Client: The target is the CheW-like domain-containing protein from Novibacillus thermophilus.

Target sequence: MNCMRELTCAVFRLSEDDYALNIEHITEITKPGAFNVLPEMPPYMLGLFRFRHRVVPLIDLKARLGLAERARPSRETGERIIVVNDDGRWIGFKVDAVHDIADVPVTQAVELKKGFRDLNEVIDGVYTVDDRYVVLLKFQAVVDPDQSIDLSNWKEAVGV

Starting binder: DSELAREVRETVEQFSGDMWWYVAMAALYFFRDNGLMETEVAREIAERARERAGSRKMERILERFLAQ

Predicted complex (target, then binder):
Amino acid sequence: MNCMRELTCAVFRLSEDDYALNIEHITEITKPGAFNVLPEMPPYMLGLFRFRHRVVPLIDLKARLGLAERARPSRETGERIIVVNDDGRWIGFKVDAVHDIADVPVTQAVELKKGFRDLNEVIDGVYTVDDRYVVLLKFQAVVDPDQSIDLSNWKEAVGV
Amino acid sequence: DSELAREVRETVEQFSGDMWWYVAMAALYFFRDNGLMETEVAREIAERARERAGSRKMERILERFLAQ
């Protein structure tokens, strides 16, 4: 059976690279409000914010993924909050930009080099979309507070 | 507003372990920023955060917050 399996994902930027989350987990993408970095908290916790009659934790996704040492105040123009729903638990992820909705060819993962298989605990894989690499995150790993994540070396894992 | 305070409590209760404590502290900052520190919910969360502080560092964070 030929199955071109594609997942519809939100594609967003953290620093210079593209990442994706399955759109089924996303409630809304909105602009960040004002917030202050809380002292002596987990480095990725930005605080709580109001959204649709709820109060939702706000996480700096770059810091959550080990791509930055600490959460940073919102600075701009392209930044967005991706509000996800984890089985009734709403969480906001601050990202540097949201590009678009794209189909990710999940049957065509880029092979990871030997010694980097631990990345599979936190990513579904690395894929090519329109001649660019996109890292598809495992939603359950990203929202699990007990899951340690460090994606700083994912490019090495795929030889880039 | 008592409705907003209940929403915050519901959010805090969604977490456990050390994450509960950090979300509880974020909640206390949220209450202060929104003028809700005198609510019963804020008091309850502060008391539970004191009881559940698992390290001297956590205790100091909470005491420094409350001293302001």
């Amino acid at each position: 059976m030929n199955c071109m399996r594609e997942l519809t994902c939100a594609v967003f930027r953290l620093s210079e690279d593209d990442y994706a989350l399955n759109i089924e987990h996303i409630t809304e993408i909105t602009k960040p409000g004002a917030f202050n970095v809380l002292p002596e908290m987990p480095p990725y916790m930005l605080g709580l914010f109001r959204f649709r009659h709820r109060v939702v934790p706000l996480i700096d996704l770059k810091a959550r993924l080990g791509l930055a040492e600490r959460a940073r105040p919102s600075r701009e123009t392209g930044e967005r909050i991706i509000v996800v729903n984890d089985d009734g638990r709403w969480i906001g992820f601050k990202v540097d930009a949201v590009h678009d909705i794209a189909d990710v060819p999940v049957t065509q993962a880029v092979e990871l080099k030997k010694g980097f298989r631990d990345l599979n605990e936190v990513i579904d894989g690395v894929y090519t979309v329109d001649d660019r690499y996109v890292v598809l995150l495992k939603f359950q790993a990203v929202v699990d507070p007990d899951q340690s994540i460090d994606l700083s070396n994912w490019k090495e894992a795929v030889g880039v | 507003d008592s409705e907003l305070a209940r929403e915050v409590r519901e959010t805090v209760e969604q977490f456990s372990g050390d994450m509960w404590w950090y979300v509880a502290m974020a909640a206390l900052y949220f209450f202060r920023d929104n003028g809700l520190m005198e609510t019963e919910v804020a008091r309850e969360i502060a008391e539970r955060a004191r009881e559940r502080a698992g390290s001297r560092k956590m205790e100091r964070i909470l005491e420094r917050f409350l001293a302001q």

Consultant: Every structure and binding effect discussed here is computed, and none is measured.

Client: The first step changes the binder's alanine 27 to isoleucine and isoleucine 61 to methionine. Ala27 grazes target Leu48, and Ile61 rests against target Glu40. Does the target get a stronger partner?

Consultant: No, a much weaker one is predicted. Ile27 meets target Leu48 and Met61 adds Met41, but binder Leu4, Val8 and Phe30 lose contacts around target Arg50 and Val55. The extra bulk may shift the binder, though either change could be responsible.

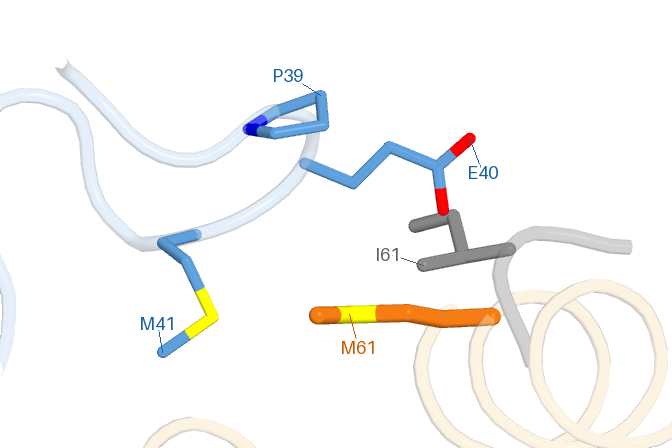
Isoleucine 61 to methionine near target Pro39, Glu40 and Met41, with the old side chain gray, the new one orange and target residues blue. Dashes in these pictures mark polar contacts in a single prediction; the description keeps to bonds found in a majority of the models.

Client: What happens to affinity with glutamate 7 to arginine and tyrosine 29 to glutamate? Glu7 skims target His53, Arg54 and Val55, while Tyr29 lies against Leu38 and Pro39.

Consultant: Predicted affinity falls. Arg7 hydrogen-bonds to the target's His53 backbone, but Glu29 keeps only Leu38, and binder Tyr22 leaves target Met41. Losing a ring over nonpolar surface may outweigh the new bond.

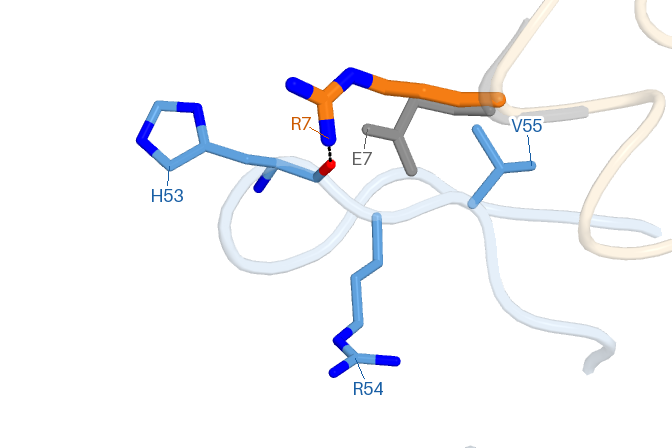
Glutamate 7 to arginine beside target His53, Arg54 and Val55.

Client: Are leucine 4 to phenylalanine and alanine 26 to serine a gain or a loss? Leu4 touches target Arg50, and Ala26 sits against Gly47 and Leu48.

Consultant: A large predicted loss. Phe4 adds target Val55, but Ser26 loses Leu48 and binder Phe30 loses Arg50. A hydroxyl may suit that greasy spot poorly, or the new ring may displace Phe30.

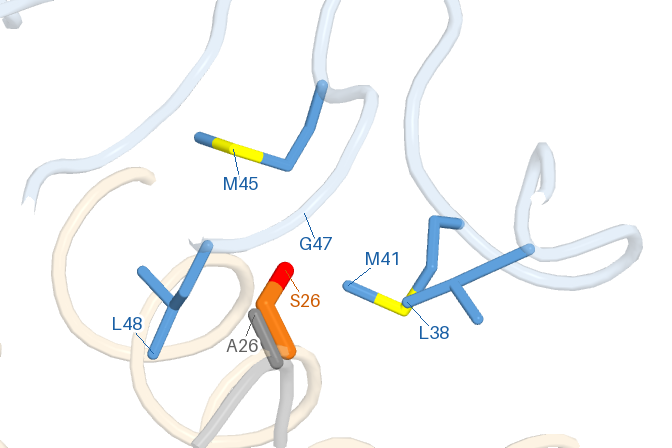
Alanine 26 to serine among target Leu38, Met41, Met45, Gly47 and Leu48.

Client: Is isoleucine 61 to leucine, at the contact with target Glu40, an improvement on the baseline?

Consultant: No, the two are predicted to be roughly equal, so the baseline stays. Leu61 keeps that contact, as suits a side chain of the same size, while binder Thr11 trades target Pro57 for Val55.

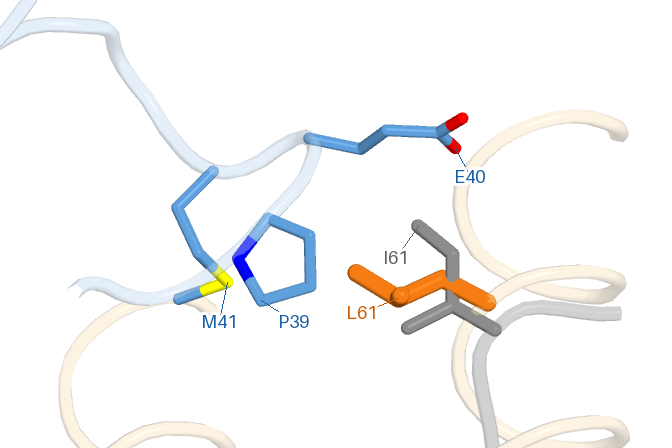
Isoleucine 61 to leucine near target Pro39, Glu40 and Met41.

Client: Does pairing isoleucine 61 to leucine with valine 23 to arginine damage binding? Ile61 meets target Glu40, and Val23 brushes Met45 and Leu48.

Consultant: It does; predicted binding suffers badly, and no reliable placement emerges. Since Leu61 alone is tolerated, the likely cause is Arg23, which brings a long, charged side chain to a hydrophobic patch.

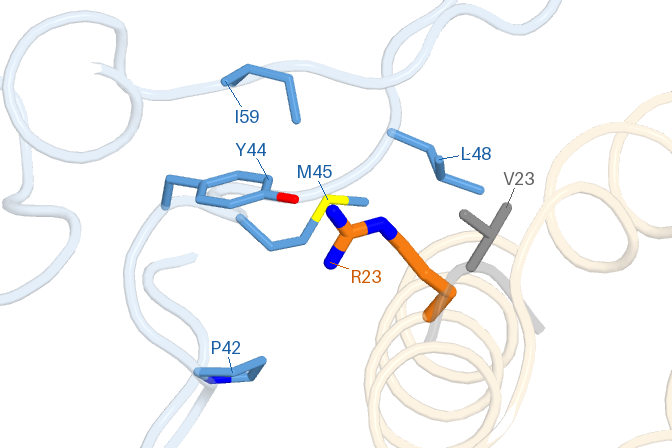
Valine 23 to arginine with target Pro42, Tyr44, Met45, Leu48 and Ile59.

Client: Val8 nestles against target Val55. With valine 8 to aspartate, does the binder hold on less or more avidly?

Consultant: Far less avidly in the model, with its position left uncertain. Burying a carboxylate against valine would probably cost it its water without supplying a polar partner.

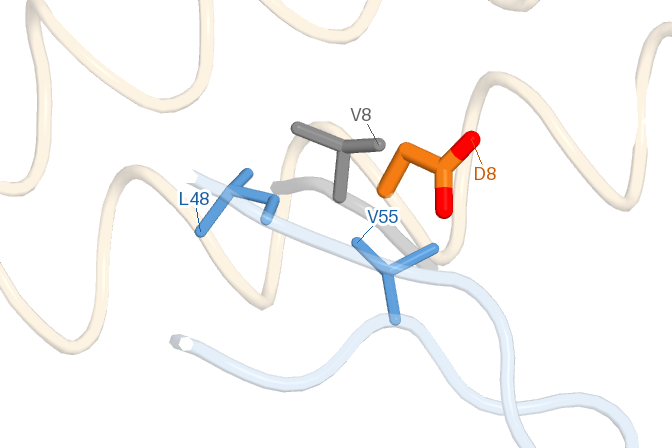
Valine 8 to aspartate, overlaid on the baseline pose, near target Leu48 and Val55.

Client: Do leucine 4 to glutamate and alanine 27 to glutamine make a stronger partner? The old residues lean on target Arg50 and graze Leu48, respectively.

Consultant: No, a far weaker one is expected, with no dependable arrangement. Glutamate might seem a match for arginine, but both changes put polar groups where nonpolar ones were, and their effects cannot be separated.

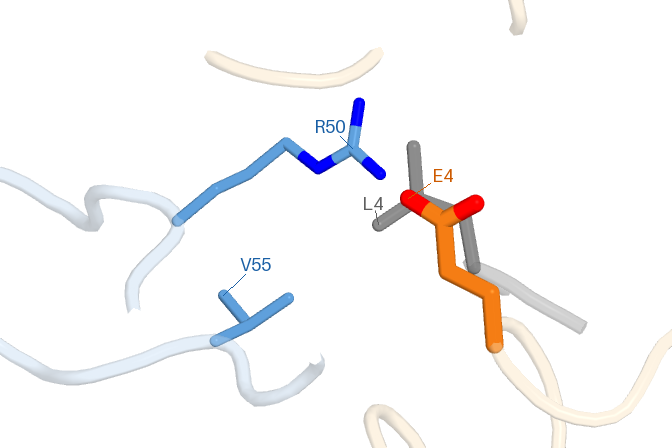
Leucine 4 to glutamate, overlaid on the baseline pose, near target Arg50 and Val55.

Client: How does affinity respond to tyrosine 22 to lysine and phenylalanine 30 to lysine? Tyr22 covers target Met41 and Pro42, and Phe30 covers Leu48, Arg50 and Val55.

Consultant: Computed affinity falls sharply. Lys22 keeps target Pro42 and hydrogen-bonds to Tyr44, but Lys30 hardly reaches Leu48. Binder Glu7 gains a salt bridge to target Arg50, while binder Asp18 nears the like-charged target Asp146. Flexible, charged chains probably cannot replace the rings' broad packing.

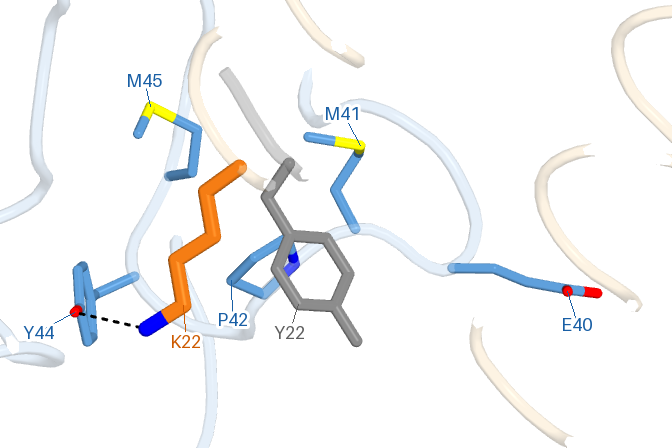
Tyrosine 22 to lysine beside target Glu40, Met41, Pro42, Tyr44 and Met45.

Client: Tyr29 rests on target Leu38 and Pro39, and Phe30 on Leu48, Arg50 and Val55. Gain or loss for tyrosine 29 to leucine with phenylalanine 30 to glutamate?

Consultant: A heavy modelled loss, without a trustworthy pose. Removing neighboring rings and placing a charge by target Leu48 plausibly undermines the hydrophobic contact.

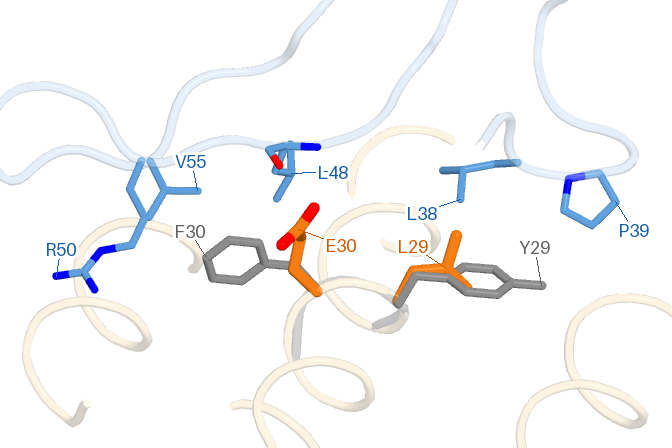
Phenylalanine 30 to glutamate and tyrosine 29 to leucine, overlaid on the baseline pose, with target Leu38, Pro39, Leu48, Arg50 and Val55.

Client: Do valine 23 to leucine and phenylalanine 30 to leucine improve on the baseline? Val23 only brushes target Met45 and Leu48, whereas Phe30 spans Leu48, Arg50 and Val55.

Consultant: No, the prediction is about level, and neither is kept. Leu30 just grazes target Leu48, but Leu23 reaches Met45 and Pro57. Binder Met19 adds target Met45, and Glu7 pairs with target Arg50. These gains may offset the missing ring.

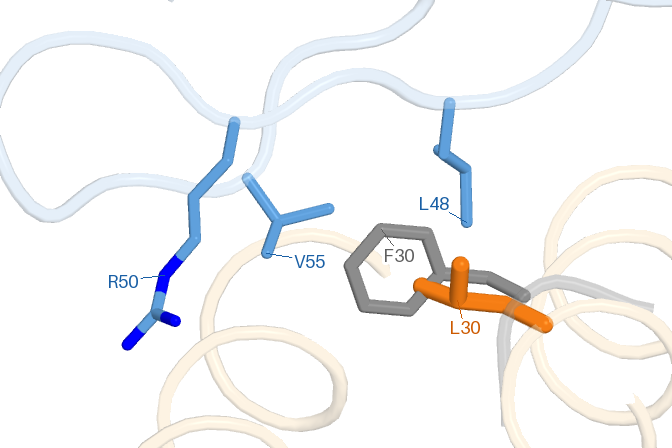
Phenylalanine 30 to leucine near target Leu48, Arg50 and Val55.

Client: Do methionine 19 to isoleucine and alanine 26 to isoleucine harm binding? Met19 contacts target Tyr44 and Pro145, and Ala26 contacts Gly47 and Leu48.

Consultant: They do; modelled binding suffers greatly. Ile26 touches target Leu38, Met41, Met45 and Gly47, yet Ile19 makes only glancing contact, and binder Phe15 leaves target Pro57 and Arg89. Bulk at 26 may wedge the surfaces apart, though it is not tested alone.

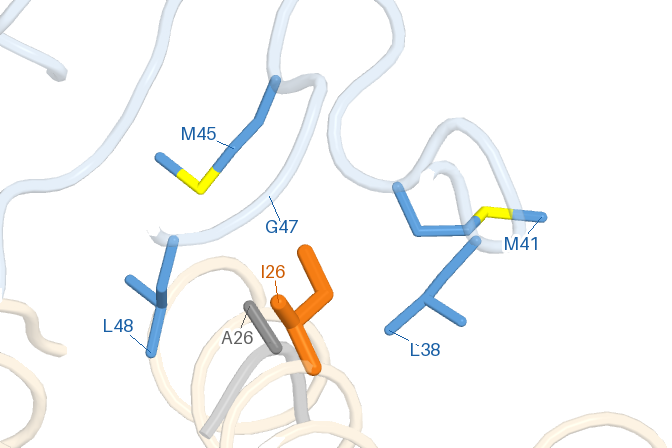
Alanine 26 to isoleucine among target Leu38, Met41, Met45, Gly47 and Leu48.

Client: Less or more avid with tyrosine 22 to leucine and alanine 27 to methionine? Tyr22 lies on target Met41 and Pro42, and Ala27 skims Leu48.

Consultant: Much less avid, by prediction, with no convincing placement. Both replacements are hydrophobic, so shape may be the issue: a lost ring at 22, crowding at 27, or both.

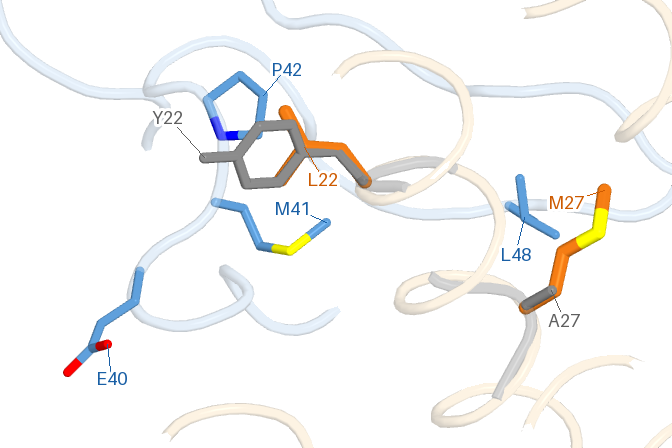
Tyrosine 22 to leucine and alanine 27 to methionine, overlaid on the baseline pose, with target Glu40, Met41, Pro42 and Leu48.

Client: Do glutamate 7 to glutamine and alanine 27 to glycine give a stronger partner? Glu7 lightly touches target His53, Arg54 and Val55, and Ala27 lightly touches Leu48.

Consultant: Yes, a stronger one is predicted, and it becomes the baseline. Gln7 hydrogen-bonds to the target's His53 backbone and settles against Val55, while Gly27 still grazes Leu48. An amide can donate a hydrogen bond where a carboxylate cannot, which may help, but this step does not separate the changes.

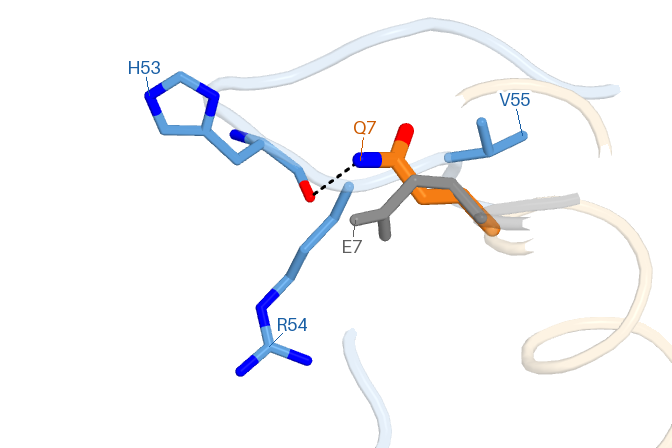
Glutamate 7 to glutamine beside target His53, Arg54 and Val55.

Client: What does phenylalanine 30 to alanine do to affinity, given the ring's contacts with target Leu48, Arg50 and Val55?

Consultant: Expected affinity falls. Ala30 makes no lasting contact, presumably because a methyl cannot reach. Binder Phe15 gains target Ile91, while Met19 loses target Tyr44.

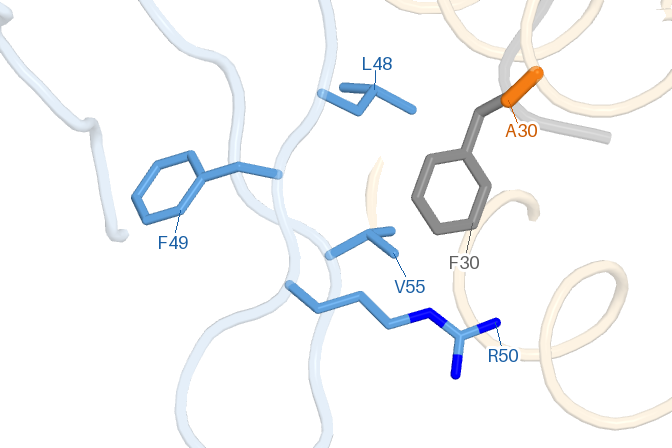
Phenylalanine 30 to alanine near target Leu48, Phe49, Arg50 and Val55.

Client: Met19 lies against target Tyr44 and Pro145, and binder Ile45 has no persistent target contact. Are methionine 19 to glutamate and isoleucine 45 to leucine a gain or a loss?

Consultant: A predicted gain, and both enter the baseline. Glu19 hydrogen-bonds to target Tyr44 and keeps Pro145, while Leu45 stays off the interface. The new bond is a plausible reason, but Leu45 could contribute through the binder's fold.

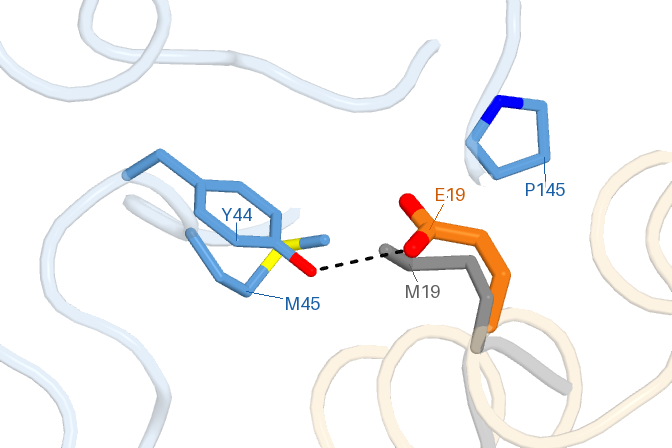
Methionine 19 to glutamate with target Tyr44, Met45 and Pro145.

Client: Binder Lys57 has no regular contact with the target. Is lysine 57 to glutamate an improvement?

Consultant: Yes, a computed improvement, and it is carried forward. Glu57 also stays clear of the target. However, binder Glu19 exchanges its bond to target Tyr44 for a salt bridge with target Arg64, and Phe15 gains target Ile91. The effect appears indirect, and the contacts do not show how it arises.

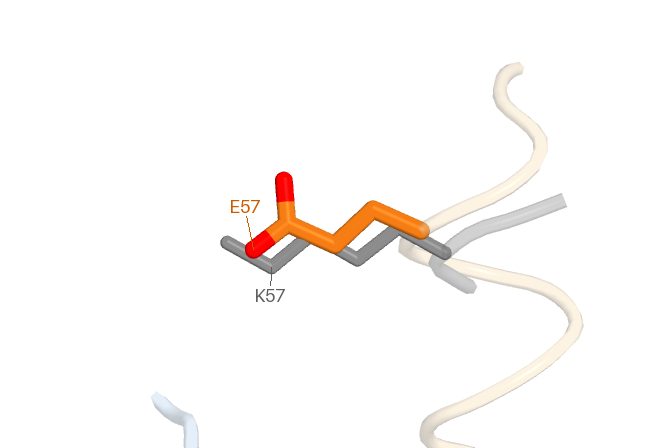
Lysine 57 to glutamate, with no target residue close enough to draw.

Client: Does phenylalanine 30 to leucine, alone on this baseline, damage binding? The ring still meets target Leu48, Arg50 and Val55.

Consultant: It does; predicted binding suffers severely. Leu30 keeps only Leu48. Binder Gln7 and Thr11 add contacts, but Val8 loses target Leu48, Ala26 loses target Met45, and Glu19's salt bridge goes. The earlier tolerance may have depended on Leu23, though the baseline also differs. Why leucine costs more than alanine did is unclear.

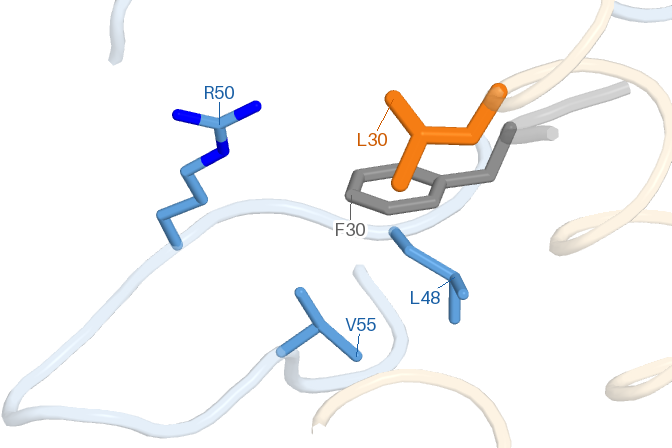
Phenylalanine 30 to leucine beside target Leu48, Arg50 and Val55.

Client: Gln7 bonds to the target's His53 backbone and touches Val55. Does glutamine 7 to glutamate bind less or more avidly?

Consultant: Less avidly, the model predicts. Glu7 keeps target Val55 but loses the hydrogen bond, and binder Phe15's contact with target Ile91 and Glu19's salt bridge also disappear. This isolates position 7 and supports a role for the amide.

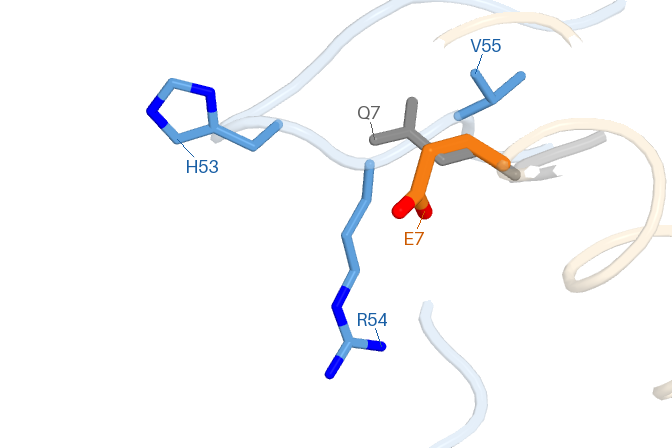
Glutamine 7 to glutamate near target His53, Arg54 and Val55.

Client: Which design comes out best overall?

Consultant: The one carrying glutamate 7 to glutamine, methionine 19 to glutamate, alanine 27 to glycine, isoleucine 45 to leucine and lysine 57 to glutamate. It is predicted to bind far better than the start, with a confidently modelled interface.

Its sequence: DSELARQVRETVEQFSGDEWWYVAMAGLYFFRDNGLMETEVARELAERARERAGSREMERILERFLAQ

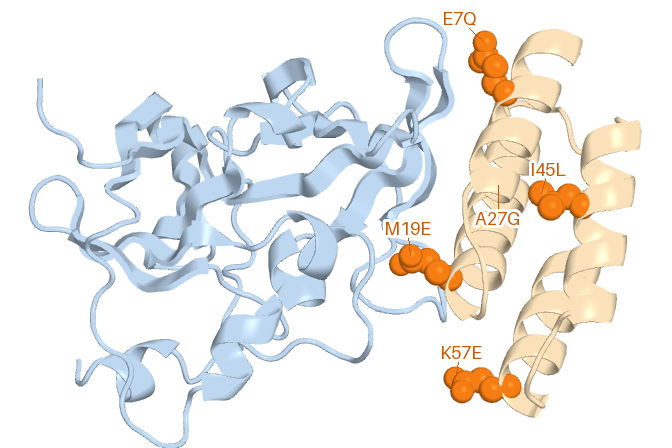
The whole final complex, with the target pale blue, the binder pale orange and side chains that differ from the start as orange spheres.

Client: What does this target want from a binder?

Consultant: The predictions favor a hydrophobic center with aromatic cover: binder Phe30 on target Leu48, Arg50 and Val55, Tyr22 on Met41 and Pro42, Tyr29 on Leu38 and Pro39, and Phe15 on Pro57, Arg89 and Ile91. Binder Leu4, Val8 and Met25 add nonpolar packing, and small residues are favored at 26 and 27.

Around that center, they favor glutamine at 7 for the target's His53 backbone, and glutamate at 19, which pairs with target Arg64 despite nearby Asp144. Glutamate is also favored at 57, away from the interface. Binder Thr11 bonds to the target's Val55 backbone and binder Arg64 pairs with target Glu40, though neither is varied. Position 61 accepts isoleucine or leucine.

They argue against charge at binder positions 8, 23 and 30, bulk at 26 or 27, and giving up the aromatic rings, although much of that evidence comes from paired changes. A new contact counts for little in these predictions when it costs the packing elsewhere.